The target is large ribosomal subunit protein uL24 from Cytophaga hutchinsonii.

Target sequence: MASNKQTKLHVRTGDNVIVISGDDKRKSGKVLSVDKENQKAIVEGINIVTKHNKPTANVPNGGIVKKEAPIHISKLMIADPKTGKATRIGRKEDKNGKMVRYAKQSGEVIK

Starting nanobody, numbered sequentially along the chain: EVQLLESGGGEVQPGGSLRLSCAASGFTFSNYIDSWYRQAPGKQREWVSVIADDGDTDYAESVKGRFTISRDNAKNTLYLQMSSLRAEDTAVYYCVRRPGLLGGGDYSEYNYWGQGTLVTVKP

All structures and outcomes here come from computational prediction, and none has been measured.

Q: The binder's N111, in CDR3, rests against target K67 and hydrogen-bonds to E68. What does N111→R do?

A: The modelled interface deteriorates sharply, so the starting design remains the parent sequence. The mutant has no reliable pose. Arginine could in principle pair with E68, but may be too long for this site.

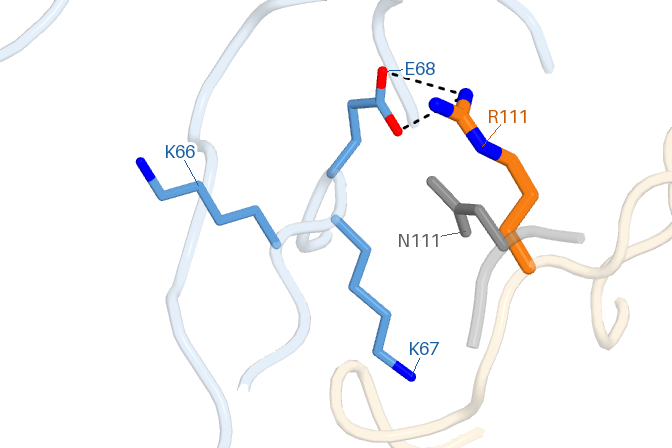
N111→R beside target K66, K67 and E68, with the old side chain gray, the new one orange and target residues blue. Dashes in these pictures mark polar contacts in a single prediction; some don't hold up in repeat predictions, and the text doesn't count them.

Q: Binder I33, in CDR1, touches target L32, S33 and I42, while D53, in CDR2, hydrogen-bonds to target S33. What if I33→L and D53→L are combined?

A: The pair is predicted to impair binding severely and is dropped. No dependable complex emerges. Leucine cannot supply aspartate's side-chain hydrogen bond, though either swap could be responsible.

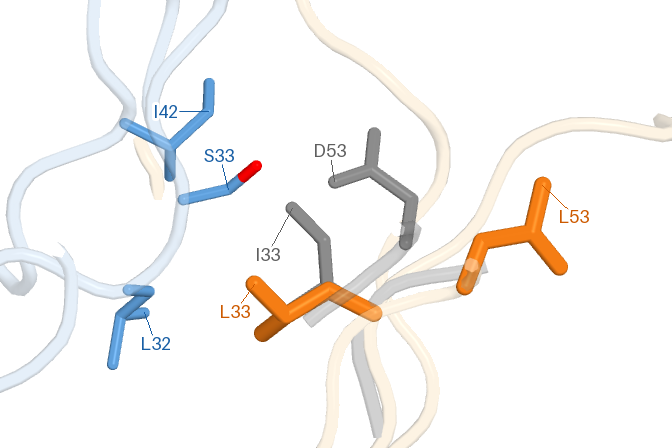
I33→L and D53→L overlaid on the parent's pose, with target L32, S33 and I42.

Q: P99, in CDR3, only grazes target K67. How does P99→D fare?

A: It is predicted to be strongly deleterious, and proline stays. The mutant cannot be placed with confidence. So faint a contact hardly explains the loss, but proline's rigidity may help shape the loop.

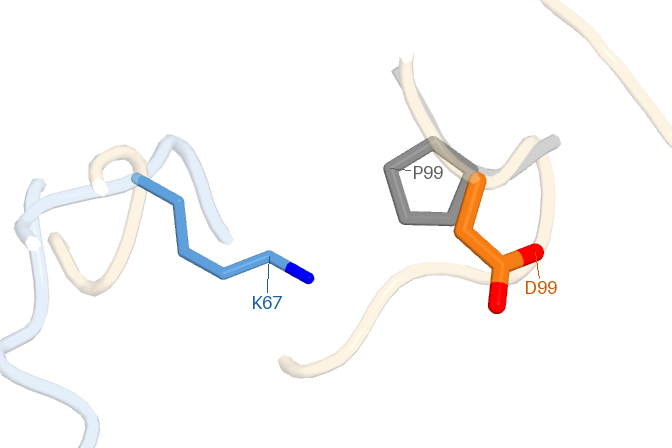
P99→D overlaid on the parent's pose, near target K67.

Q: In CDR3, binder Y107 touches target P70 and makes a backbone hydrogen bond to K67, which binder S108 just brushes. What comes of Y107→H with S108→D?

A: The modelled interface improves, and this mutant becomes the parent sequence. H107 keeps the backbone bond but leaves P70, while D108 lies against target K51 and forms a salt bridge with it. An acid plausibly suits this lysine-rich surface, although neither swap is tested alone.

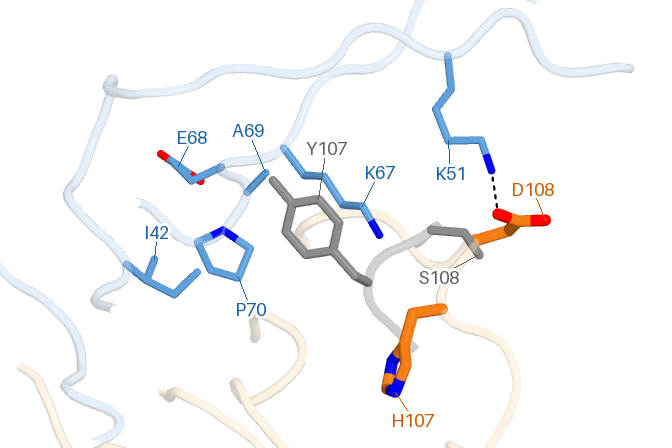
Y107→H and S108→D with target I42, K51, K67, E68, A69 and P70.

Q: In CDR2, V50 sits against target L32, and D53 hydrogen-bonds to target S33. What happens with V50→F and D53→L?

A: Predicted binding suffers badly, and neither swap is kept. The binder's placement becomes uncertain. The ring may crowd L32, the missing hydrogen bond may matter, or both.

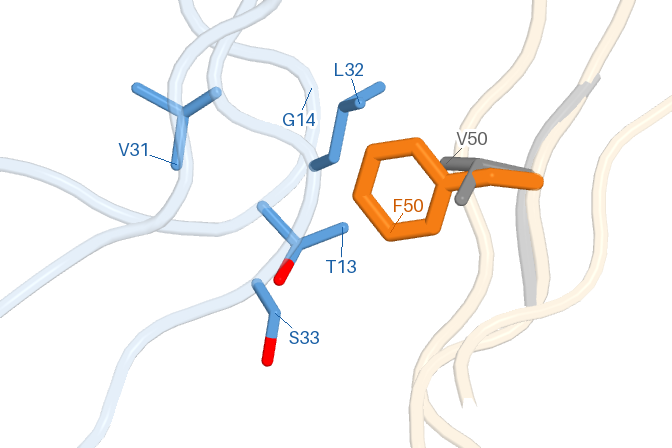
V50→F overlaid on the parent's pose, with target T13, G14, V31, L32 and S33.

Q: In the parent sequence, Y110 of CDR3 touches target V65, and N111 meets target K67 and E68. What is the effect of Y110→F plus N111→M?

A: Together they are predicted to be highly deleterious, so the parent sequence stands. There is no trustworthy pose to inspect. Methionine lacks the amide that bonds to E68, a possible cause, but this mutant cannot separate the swaps.

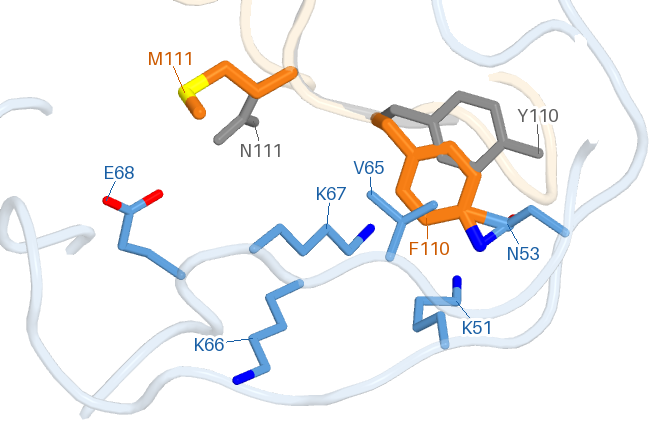
Y110→F and N111→M with target K51, N53 and V65 through E68.

Q: Binder I33 nestles against target L32, S33 and I42. What about I33→Y?

A: The modelled interface deteriorates greatly, and I33 is retained. No convincing arrangement is found, perhaps because this largely aliphatic patch has little room for a big ring with a polar tip.

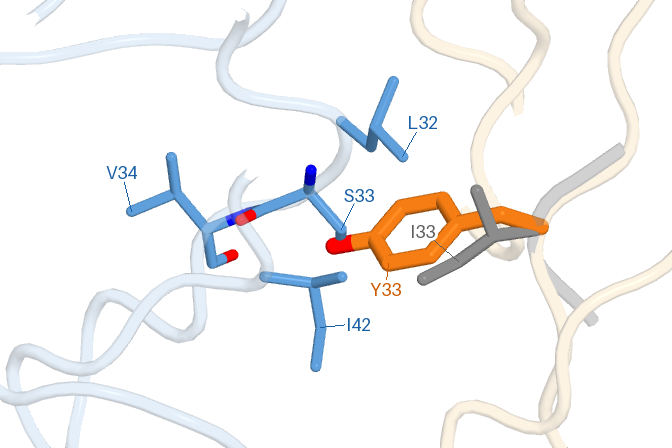
I33→Y overlaid on the parent's pose, with target L32, S33, V34 and I42.

Q: How does N111→Y play out, given the binder asparagine's contact with target K67 and hydrogen bond to E68?

A: It is predicted to impair binding heavily and is discarded. The new contacts cannot be assigned reliably. Like arginine, tyrosine can donate a hydrogen bond, which suggests that size and geometry matter here too.

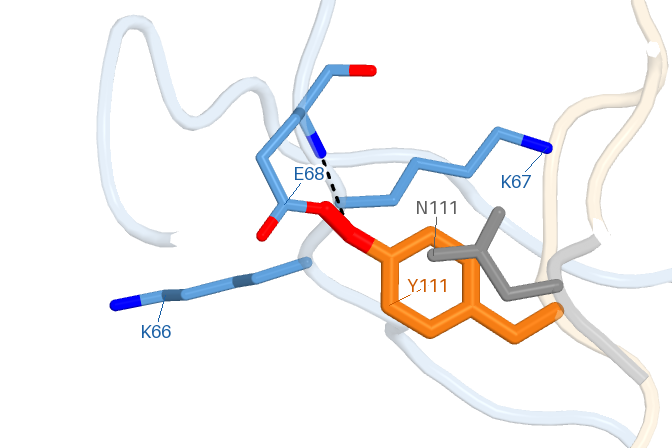
N111→Y beside target K66, K67 and E68.

Q: L101, in CDR3, lies across target S33, V34, D35, A41, I42 and P70. What follows from L101→I?

A: This swap is predicted to be beneficial and joins the parent sequence. I101 keeps D35, A41, I42 and P70 but no longer reaches S33 or V34. The contacts alone do not explain the gain. Branching nearer the backbone may give a snugger fit or steady the loop.

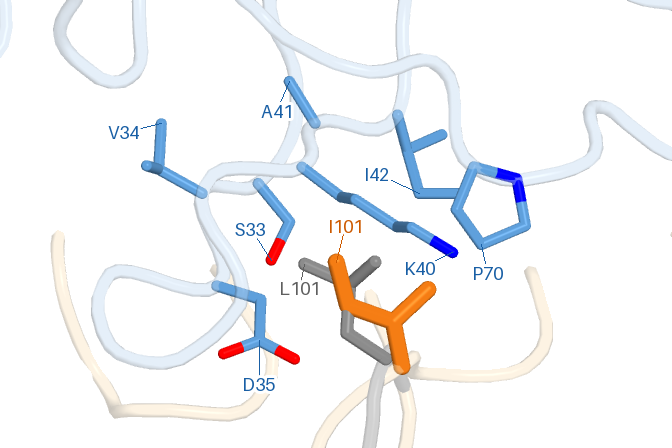
L101→I with target S33, V34, D35, K40, A41, I42 and P70.

Q: Binder D53 hydrogen-bonds to target S33. What does D53→Y do on its own?

A: The modelled interface deteriorates steeply, so aspartate stays. Y53 leans on target S33 and D35, but the hydrogen bond is gone. That polar link seems worth more than added packing, a reading consistent with both mutants containing D53→L.

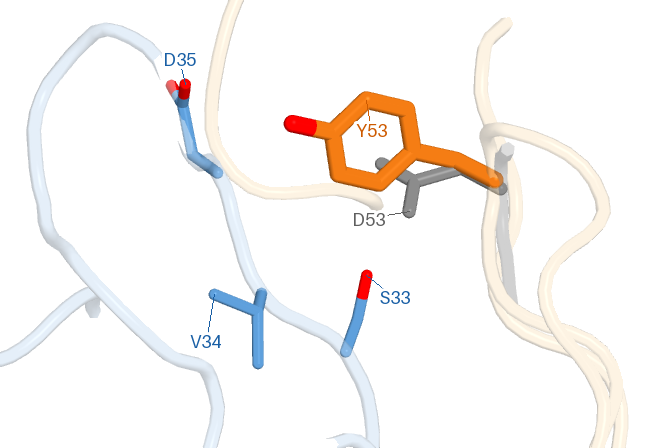
D53→Y beside target S33, V34 and D35.

Q: Binder I33 contacts target L32, S33 and I42, and binder Y110 contacts target V65. How do I33→L and Y110→A fare together?

A: A large loss of binding is predicted, and the parent sequence is unchanged. Both new residues keep the old partners, but elsewhere a salt bridge between binder R98 and target E44 disappears. Altered branching at 33 or the missing ring at 110 could loosen the fit, and the cause remains unresolved.

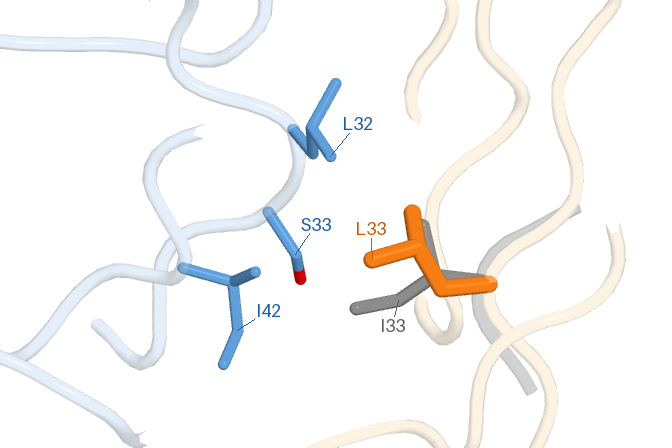
Binder I33→L against target L32, S33 and I42.

Q: D58, in CDR2, touches target G14. R98, in CDR3, lies against target L32 and E68 and forms salt bridges with E44 and E68. What do D58→N and R98→G bring?

A: They are predicted to be severely deleterious and are not carried forward. The complex has no well-defined pose. Glycine gives up arginine's charge and packing and may slacken the loop, though D58→N could contribute too.

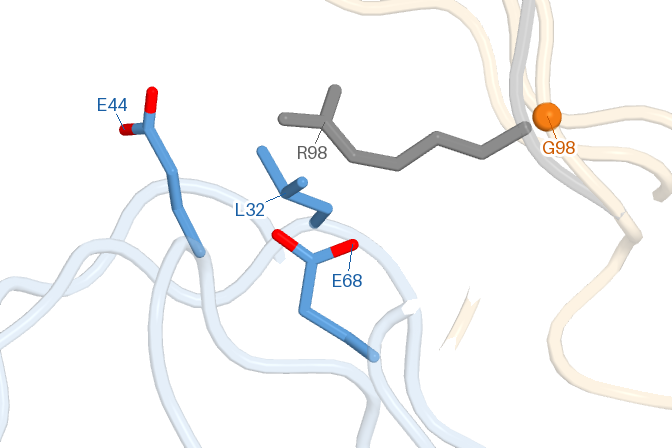
R98→G overlaid on the parent's pose, with target L32, E44 and E68.

Q: L102, in CDR3, rests on target D35. What results from L102→F?

A: The swap is predicted to impair binding, so leucine remains. F102 still touches D35. Elsewhere, binder V2 gains a backbone hydrogen bond to target N58, and binder Y110 reaches target N53 and V59. These additions do not account for the decline, but may reflect a shift to a less favorable fit.

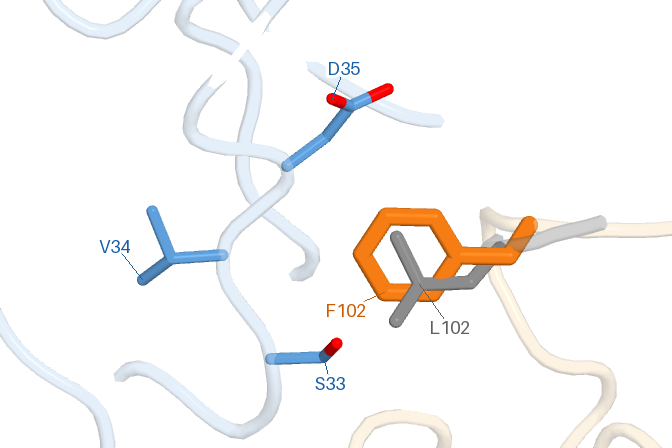
L102→F near target S33, V34 and D35.

Q: Binder Y110 sits against target V65. What does Y110→F do alone?

A: It is predicted to improve binding and enters the parent sequence. F110 contacts target V49, K51, V65, K66 and K67. Without the hydroxyl, the ring probably settles more easily among the valines and the lysines' hydrocarbon stems. Binder R98 loses its salt bridge to target E44, so that link appears dispensable. The result also points to N111→M as the likelier problem in the earlier pairing, although the parent has since changed.

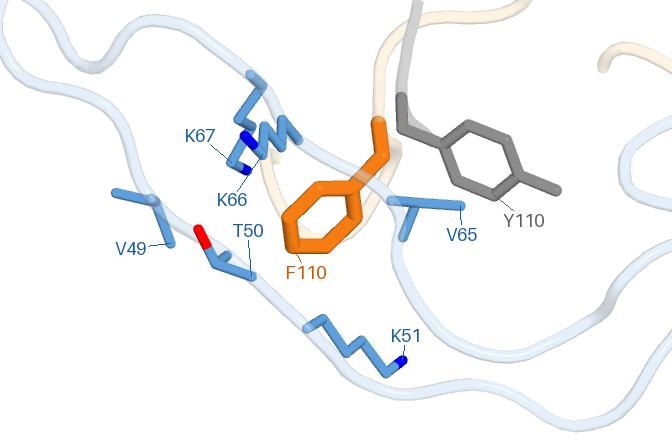
Y110→F with target V49, T50, K51, V65, K66 and K67.

Q: Binder V50 contacts target L32. How does V50→I fare?

A: It is predicted to be deleterious, and valine stays. I50 still touches L32, so the contacts offer no explanation. Space may be tight, which would also fit the mutant containing V50→F.

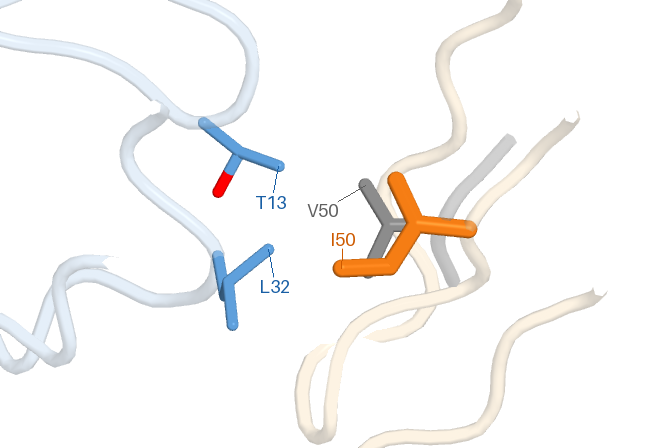
V50→I beside target T13 and L32.

Q: Binder N111 now touches target K66 and K67, hydrogen-bonds to E68, and bonds to the K66 backbone through both its main chain and side chain. What happens with N111→H?

A: The modelled interface deteriorates drastically, and asparagine is kept. No reliable binding position emerges. Histidine is polar, but its ring probably cannot reproduce the compact amide's geometry, in line with the other larger replacements here.

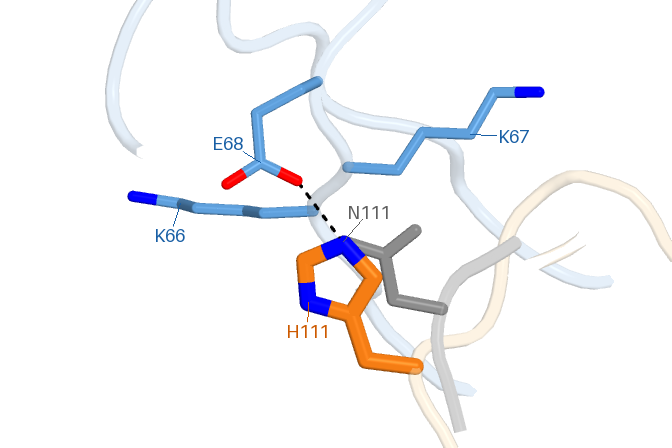
N111→H beside target K66, K67 and E68.

The best design carries L101→I, Y107→H, S108→D and Y110→F. Its interface is modelled with confidence and is predicted to be far better than the starting one.

Final sequence: EVQLLESGGGEVQPGGSLRLSCAASGFTFSNYIDSWYRQAPGKQREWVSVIADDGDTDYAESVKGRFTISRDNAKNTLYLQMSSLRAEDTAVYYCVRRPGILGGGDHDEFNYWGQGTLVTVKP

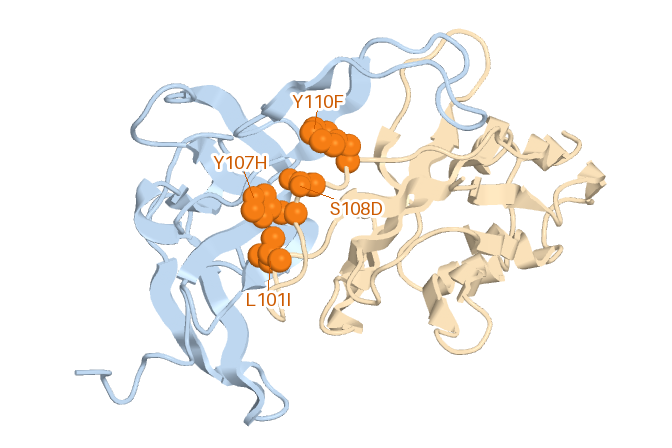
The final complex, with the target pale blue, the binder pale orange and side chains that differ from the start as orange spheres.

The predictions favor compact aliphatic side chains over the target surface around L32 and I42: binder I33, V50 and I101. Near target V49 and V65, they prefer phenylalanine to tyrosine at binder position 110.

Polar contacts complete the modelled interface. Binder D53 bonds to target S33, framework Y37 to target E44, and binder R98 pairs with target E68. Binder H107 and E109 make backbone hydrogen bonds to target K67, while the small amide of binder N111 engages target K66 and E68. H107 and D108 are favored as a pair, although the salt bridge to target K51 is absent from the final model.

The predictions argue against extra bulk at binder positions 33, 50 and 102, and against replacing D53, P99 or N111. R98 also looks worth keeping, though it is only changed alongside another residue.